Editing a minibinder against a core-binding domain protein

The target is the core-binding (CB) domain-containing protein from Fodinibius.

Target sequence: MAQSPLLSKMRTEIRRQQYSYFTERAYIKWVVQFVKYHNMQHPSELDEEDVLRFLIYLEENKEYSLPIQKQALCALLFLYDRILNKPLKTLSRPQVFES

Starting binder sequence: MSEEEERRRRYLERFKRIMLKALRVLSSYYGFDLEAALEFYLGFRKLVRKGLEFDDPEFQRELRRIARRAFGSRGDELQRIMREVYRQ

Predicted complex (target, then binder):
Amino acid sequence: MAQSPLLSKMRTEIRRQQYSYFTERAYIKWVVQFVKYHNMQHPSELDEEDVLRFLIYLEENKEYSLPIQKQALCALLFLYDRILNKPLKTLSRPQVFES
Amino acid sequence: MSEEEERRRRYLERFKRIMLKALRVLSSYYGFDLEAALEFYLGFRKLVRKGLEFDDPEFQRELRRIARRAFGSRGDELQRIMREVYRQ
Repeated sequence: MAQSPLLSKMRTEIRRQQYSYFTERAYIKWVVQFVKYHNMQHPSELDEEDVLRFLIYLEENKEYSLPIQKQALCALLFLYDRILNKPLKTLSRPQVFES
Repeated sequence: MSEEEERRRRYLERFKRIMLKALRVLSSYYGFDLEAALEFYLGFRKLVRKGLEFDDPEFQRELRRIARRAFGSRGDELQRIMREVYRQ
């Protein structure tokens, strides 16, 4: 996982955006933890609910503060928007819930 | 883990499932708002930890307040959906 094409692409894009070394390290760490939480499932197969479940997990099991949880959220928003081209949005497409 | 802690944990897990089902329904109409959902969850968790029953009027008043803070006017719909899911 740490040497995956996904993480290589992430490092390249973070550096292209001229983010700090600390931001790069934090974002990579959060994405690795997210993937491990979902049993190594590729993030392209996951959605907003899967991200929420991870953030809830962090709050319930790691006692991370709200600023740290928001950092995790920022890392995952970056992943989906910049790397996967699958932005996590509130109004991406209207749909009727199928029961 | 104490008996009381385990009971509280089961409450949180039950209400977490109700919340996630309701958020899925709400999101089918409006799209998923992850930041609002997280804000709602944090308030909702505090509310559930008070140990009130879901149908308690105080629980419902606080639930409405938390839902509106996170989702604005759509919070009323979230509350309605949660009631529907709870009854199932």

All structures here are modelled, and every effect on binding is calculated from those models rather than measured.

The first mutant carries p.Leu20Phe, in the binder's first helix, where leucine only grazes target Glu49, Leu52 and Arg53. Predicted binding is stronger, and this mutant replaces the starting binder as the template, the best design so far. Phe20 rests firmly against those residues and Ile56, so the larger ring probably fills space that leucine leaves open.

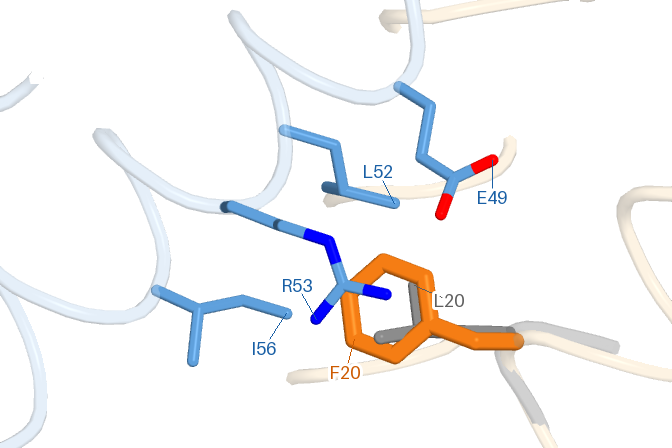
Binder edit p.Leu20Phe, with the old side chain in gray, the new one in orange, and target Glu49, Leu52, Arg53 and Ile56 in blue. Here and below, any dashes link polar atoms that lie close in one sampled model; the text counts only contacts that most of the models share.

In the second helix, p.Glu35Asn replaces a glutamate that lightly touches target Lys70 and Leu73. Predicted binding is about the same, so the template stays. Asn35 also brushes target Thr90, Leu91 and Ser92, but its contacts are all marginal, which may explain why removing the charge matters little.

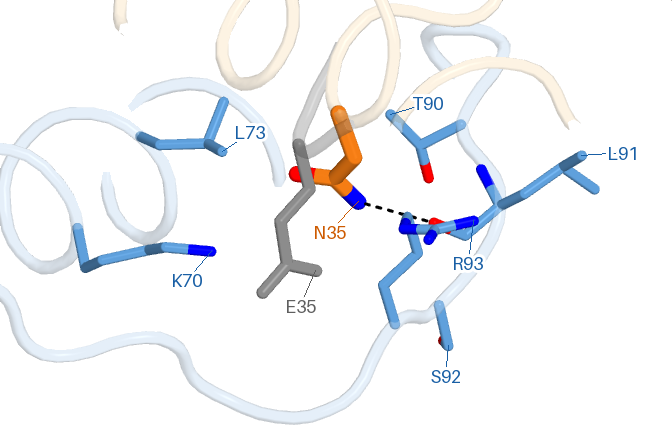
The p.Glu35Asn edit near target Lys70, Leu73 and Thr90 through Arg93.

Next, p.Phe20Glu puts an acid in place of the ring lying against target Glu49, Leu52, Arg53 and Ile56. The mutant is predicted to bind far worse and is dropped. Glu20 keeps no lasting contact with the target. A carboxylate is costly to bury beside leucine and isoleucine, and target Glu49 may repel it too.

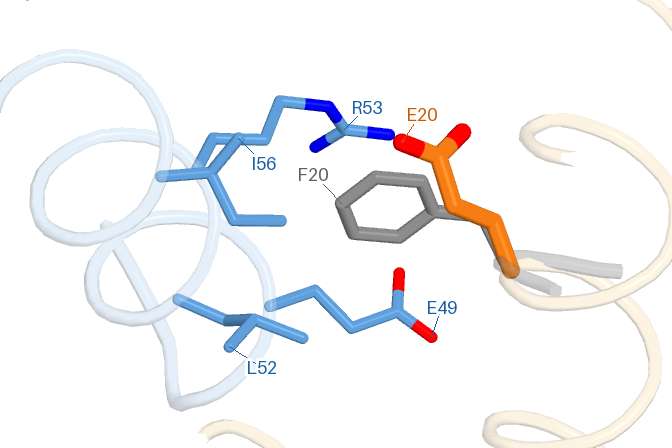
The p.Phe20Glu edit beside target Glu49, Leu52, Arg53 and Ile56.

One mutant combines p.Arg24Lys, p.Gly31Trp and p.Leu34Lys. Arg24, in the first helix, forms a salt bridge with target Glu49; Gly31, in the following loop, skims target Lys89; and Leu34, in the second helix, sits against target Val51, Leu52 and Leu73. The calculation strongly disfavors the combination, which is discarded. The model finds no reliable placement for this binder, so its contacts cannot be read. A charge in a hydrophobic site or a bulky ring in the loop could be responsible, but no edit is isolated.

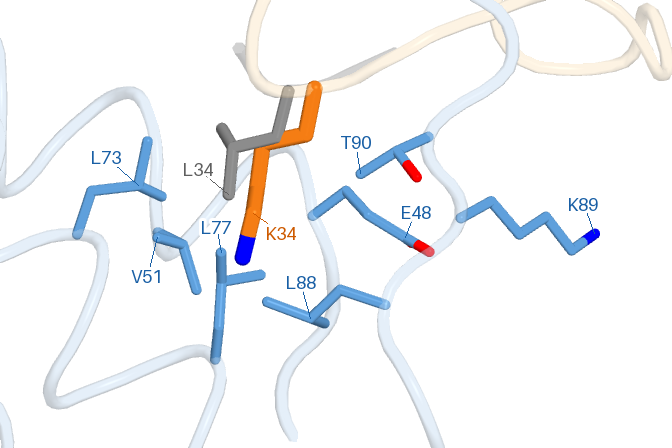
The p.Leu34Lys edit, with the mutant laid onto the template's pose, near target Glu48, Val51, Leu73, Leu77 and Leu88.

The pair p.Leu34Val and p.Glu35Val alters the leucine that meets target Val51, Leu52 and Leu73, and the glutamate that grazes target Lys70 and Leu73. This mutant is a better predicted binder and becomes the template. Val34 now leans on target Glu48, while Val35 just reaches Leu73. The contacts do not explain the gain, and neither valine can be credited alone.

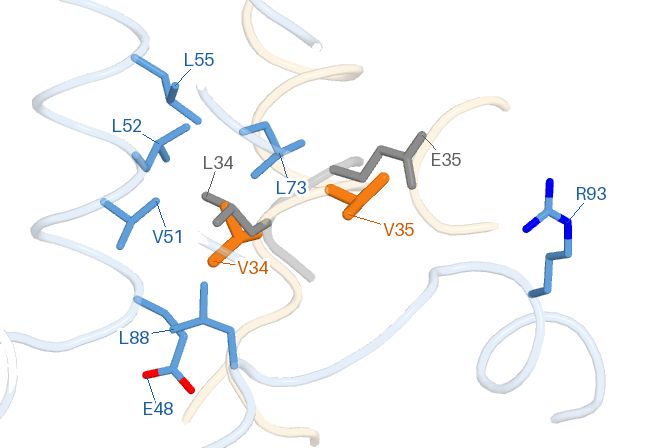
The p.Leu34Val and p.Glu35Val edits near target Glu48, Val51, Leu52, Leu55 and Leu73.

Then come p.Phe20Leu, p.Asp33Glu and p.Arg45Ser together. Phe20 covers the target patch around Leu52, the loop residue Asp33 touches target Thr90 and hydrogen-bonds to the Ser92 backbone, and Arg45, in the second helix, forms a salt bridge with target Glu59. Predicted binding is weaker, and the template is kept. Leu20 only grazes target Leu52, Glu33 brushes Lys89 and Leu91 without the hydrogen bond, and Ser45 loses the salt bridge. Any of these losses could contribute.

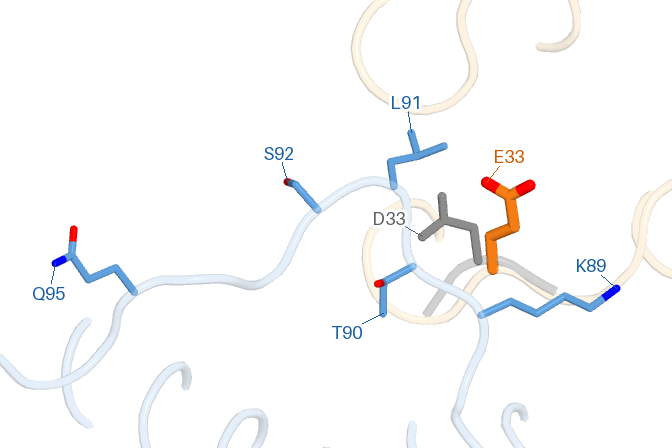
The p.Asp33Glu edit beside target Lys89 through Ser92 and Gln95.

With p.Phe20Gln, a neutral polar side chain replaces the ring that contacts target Glu49, Leu52, Arg53 and Ile56. This mutant is a much poorer predicted binder and is set aside. Gln20 makes only slight contact with target Ile56. Since glutamine fares badly without any charge, the trouble with glutamate was probably more than repulsion: the site seems to need a broad nonpolar surface.

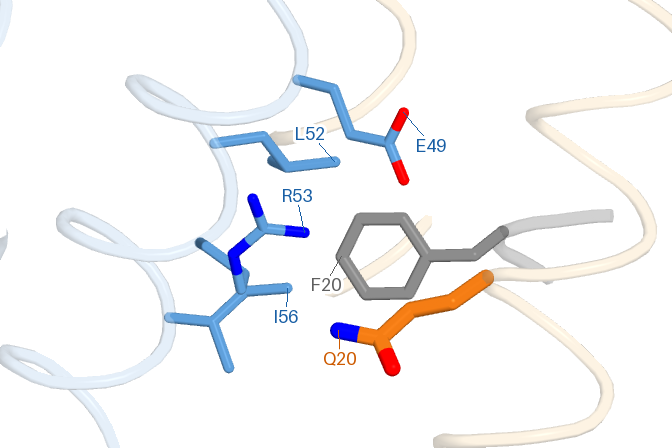
The p.Phe20Gln edit among target Glu49, Leu52, Arg53 and Ile56.

The edit p.Tyr41Leu changes a second-helix tyrosine that lies against target Ile56 and Glu60 and hydrogen-bonds to Glu59 and Glu60. Predicted binding is much weaker, so tyrosine stays. Leu41 meets target Leu52 and Ile56 but cannot bond to the glutamates, and binder Val34 and Leu38 each lose contact elsewhere. Tyrosine likely suits this border between nonpolar and acidic surface because it offers both a ring and a hydroxyl.

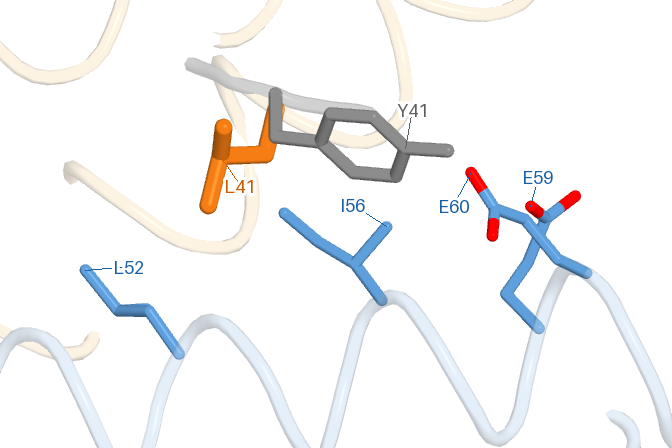
The p.Tyr41Leu edit with target Leu52, Ile56, Glu59 and Glu60.

One helical turn earlier, p.Leu38Arg replaces a leucine nestled against target Leu52 and Leu55. The calculation favors this mutant, which becomes the template. Arg38 keeps the contact with target Leu55 and adds a hydrogen bond to Gln69. Its long aliphatic stem can apparently do part of leucine's job while its tip reaches a polar partner.

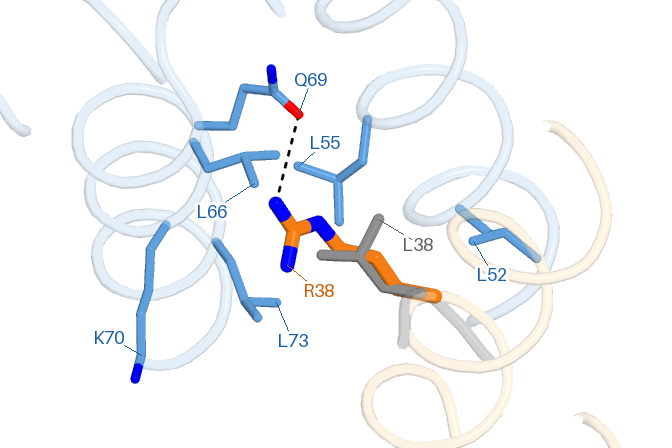
The p.Leu38Arg edit near target Leu52, Leu55, Leu66, Gln69 and Leu73.

In the first helix, p.Leu12Val shortens a side chain that only skims target Glu60. The mutant is predicted to bind about as well as the template, which is retained. Val12 has no persistent target contact, and binder Val34 loses touch with target Glu48. Position 12 is probably too peripheral for this small edit to matter.

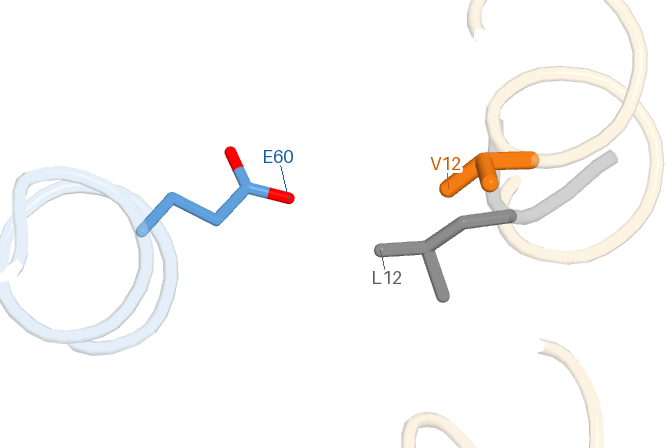
The p.Leu12Val edit near target Glu60.

Along the same helix, p.Lys16Asp reverses the charge of a lysine that forms a salt bridge with target Glu60. Binding is predicted to be far weaker, and lysine is kept. Asp16 puts a negative charge near that glutamate, and binder Tyr41 loses its hydrogen bond to target Glu59. Turning attraction into repulsion is the likely cause.

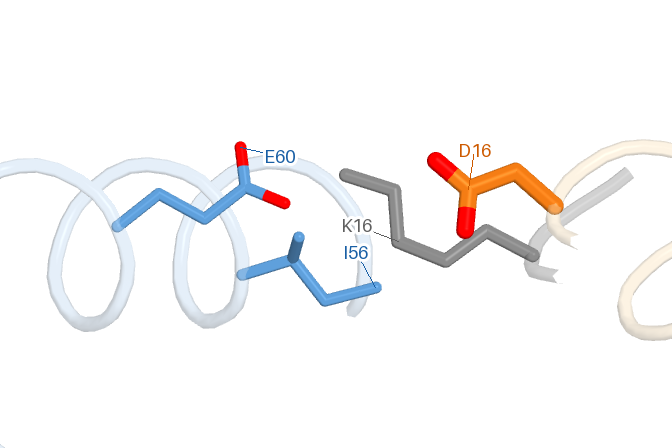
The p.Lys16Asp edit with target Ile56 and Glu60.

At the end of the first helix, p.Tyr30Trp enlarges a residue with no steady hold on the target. The calculation shows no clear preference, so the template stands. Trp30 reaches target Pro94, while binder Val35 and Arg74 gain contact with target Leu73 and Leu91, respectively. Added contact evidently does not guarantee a predicted gain.

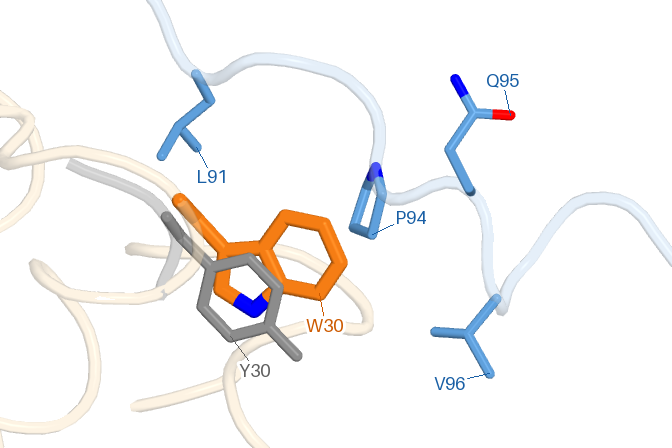
The p.Tyr30Trp edit near target Leu91, Pro94, Gln95 and Val96.

The edit p.Met19Thr changes a first-helix methionine that just touches target Ile56. The mutant is predicted to bind worse and is not kept. Thr19 makes no steady target contact, and binder Tyr41 lets go of target Glu59, although binder Arg45 gains a salt bridge with Glu60. Methionine may support the neighboring interface residues, or threonine may suit the helix less well; the mixed contact changes do not settle it.

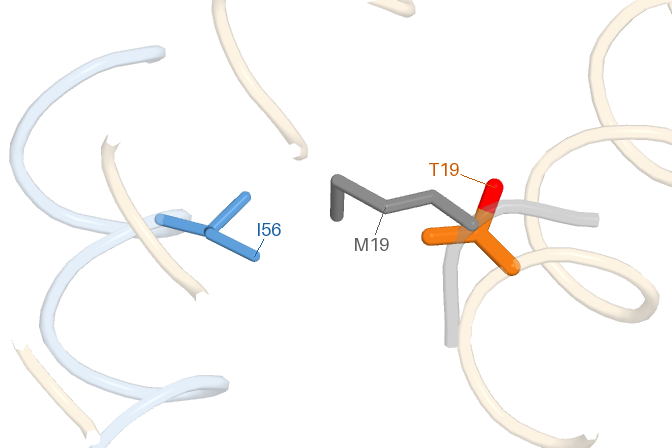
The p.Met19Thr edit beside target Ile56.

Another mutant pairs p.Phe20Leu with p.Arg24Val. Phe20 spans target Glu49, Leu52, Arg53 and Ile56, while Arg24 forms a salt bridge with Glu49 and lies near the like-charged Arg53. The pair is strongly disfavored by the calculation and is dropped. The binder adopts a different pose, with Leu20 against target Leu52 and Arg53, and Val24 brushing Glu48, Glu49, Leu52 and Thr90. Losing the ring and the salt bridge together plausibly leaves the first helix poorly anchored.

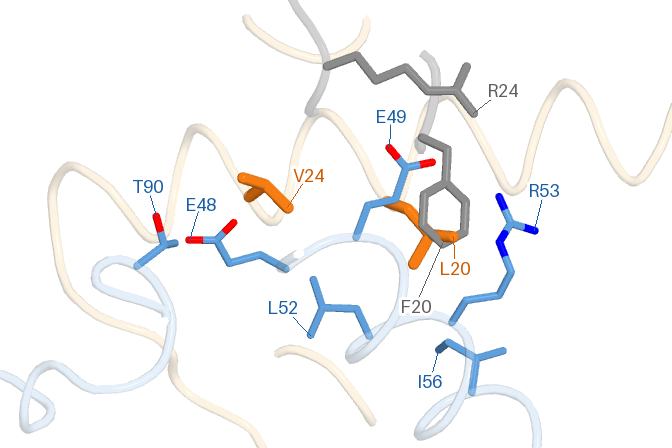
The p.Phe20Leu and p.Arg24Val edits with target Glu48, Glu49, Leu52, Arg53, Ile56 and Thr90.

The edits p.Ser27Arg, p.Phe32Leu and p.Glu39Asn arrive together. Ser27 in the first helix and Glu39 in the second have no stable target contact, while the loop residue Phe32 rests on target Glu48, Glu49 and Leu52. This mutant is predicted to bind better and becomes the template. In a shifted pose, Arg27 forms salt bridges with target Asp47 and Glu48, Leu32 keeps contact with Glu48, and Asn39 hydrogen-bonds to the backbone of Val96 and Glu98. Binder Val35 also settles against target Gln95 and Phe97. The new polar pairings may drive the gain, though the edits cannot be separated.

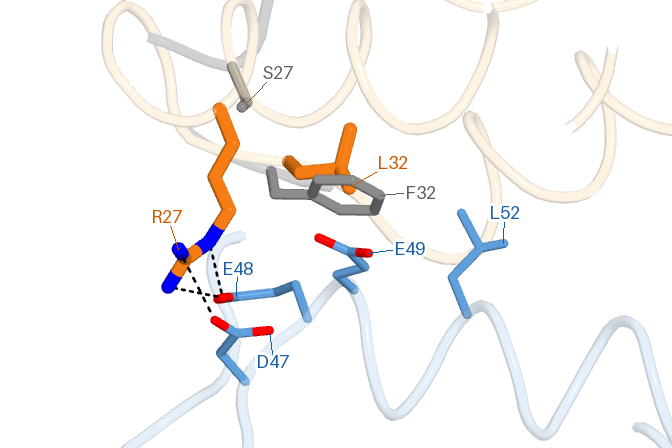
The p.Phe32Leu and p.Ser27Arg edits beside target Asp47, Glu48, Glu49 and Leu52.

On this template, p.Phe20Trp and p.Val35Thr replace the ring against target Glu49, Leu52 and Arg53 and the valine against target Gln95 and Phe97. The result is a poorer predicted binder, so neither edit is kept. Trp20 retains the ring's contacts and adds target Ile56, whereas Thr35 holds only Phe97. Binder Val34 and Ala36 lose target Leu55 and Gln95, respectively. Tryptophan may be too bulky or threonine too polar, and this mutant cannot distinguish the two.

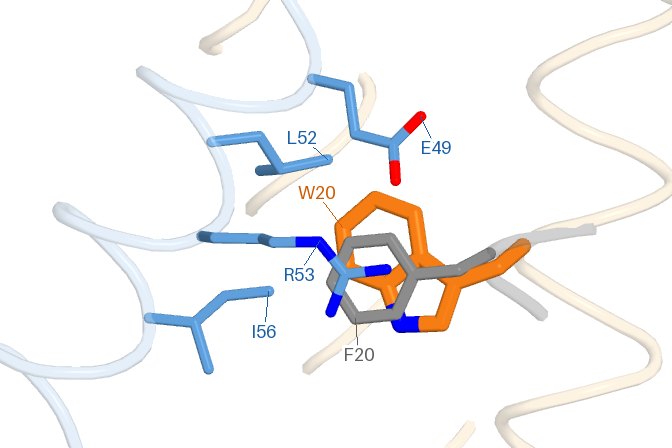
The p.Phe20Trp edit against target Glu49, Leu52, Arg53 and Ile56.

The combination of p.Leu32Val and p.Tyr41Phe shortens the loop residue touching target Glu48 and removes the hydroxyl from the tyrosine that contacts target Ile56 and hydrogen-bonds to Glu60. Predicted binding is far weaker, and the template stays. The pose shifts, Val32 only grazes target Glu48, Leu88 and Leu91, and Phe41 keeps Ile56 but loses Glu60. Together with p.Tyr41Leu, this suggests that the hydroxyl matters, although the loop edit may share the blame.

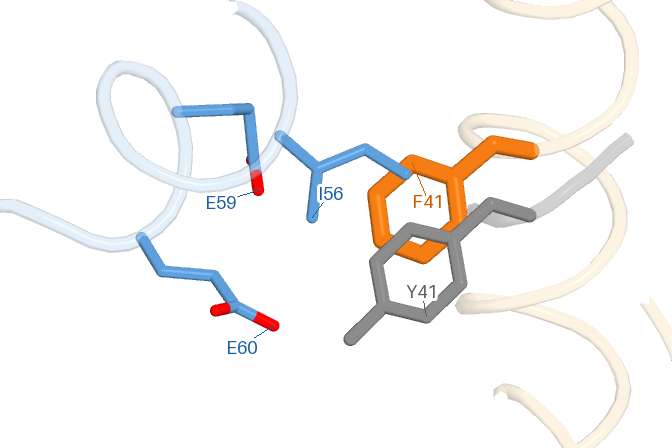
The p.Tyr41Phe edit with target Ile56, Glu59 and Glu60.

Made alone, p.Phe20Leu returns the starting residue to the site where phenylalanine meets target Glu49, Leu52 and Arg53. The calculation disfavors it, so Phe20 remains. Leu20 only brushes target Leu52, Arg53 and Ile56, the pose shifts, and binder Asp33 loses its hydrogen bond to the target Leu91 backbone. The ring's advantage appears to persist in the remodelled interface.

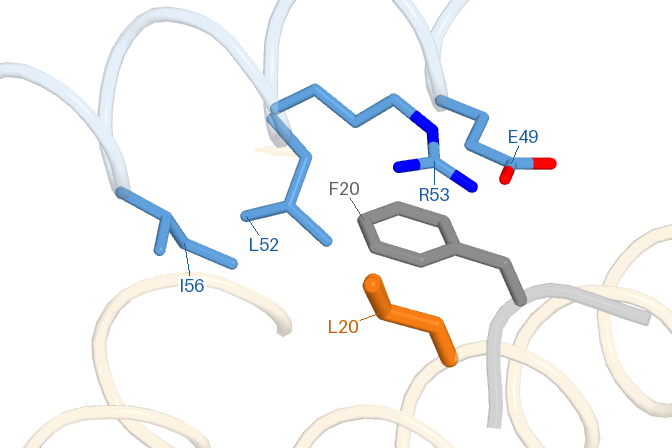
The p.Phe20Leu edit near target Glu49, Leu52, Arg53 and Ile56.

The best design overall is the current template, which carries p.Leu20Phe, p.Ser27Arg, p.Phe32Leu, p.Leu34Val, p.Glu35Val, p.Leu38Arg and p.Glu39Asn. It is predicted to bind far better than the starting binder, and its interface is modelled with confidence.

Final binder sequence: MSEEEERRRRYLERFKRIMFKALRVLRSYYGLDVVAARNFYLGFRKLVRKGLEFDDPEFQRELRRIARRAFGSRGDELQRIMREVYRQ

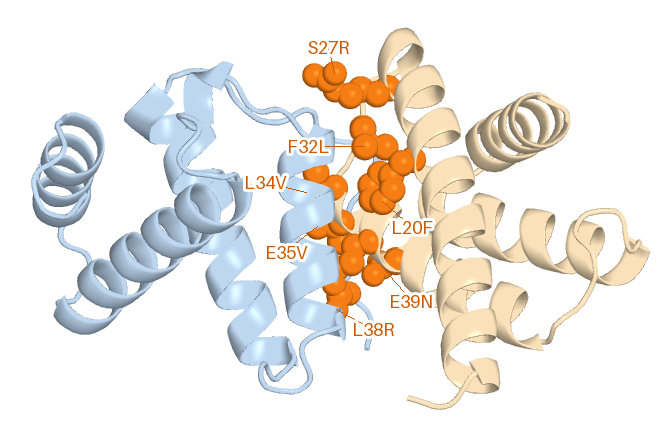
The whole final complex, with the target in pale blue, the binder in pale orange, and side chains that differ from the start as orange spheres.

For this target, the predictions favor a nonpolar center bordered by basic and hydrogen-bonding side chains. The clearest preferences at the center are for phenylalanine at binder position 20, over the target patch around Leu52, and tyrosine at position 41, joining target Ile56 to Glu60. Around them, positive charges suit the target's acids: binder Lys16 with Glu60, Arg24 with Glu49, Arg27 with Asp47 and Glu48, and Arg45 with Glu59 and Glu60. Of these, only Lys16 is tested alone.

On the binder's second helix, the predictions favor arginine at position 38, reaching target Gln69. The best design also has valines at 34 and 35, meeting target Leu55 and Phe97, respectively, and Asp33 and Asn39 bonding to the target's loop backbone, though the evidence for these comes mainly from combined edits. The calculations argue against a smaller or polar residue at binder position 20, an acid at 16, threonine at 19, and giving up the tyrosine at 41, while the edits tried at positions 12 and 30 make little predicted difference.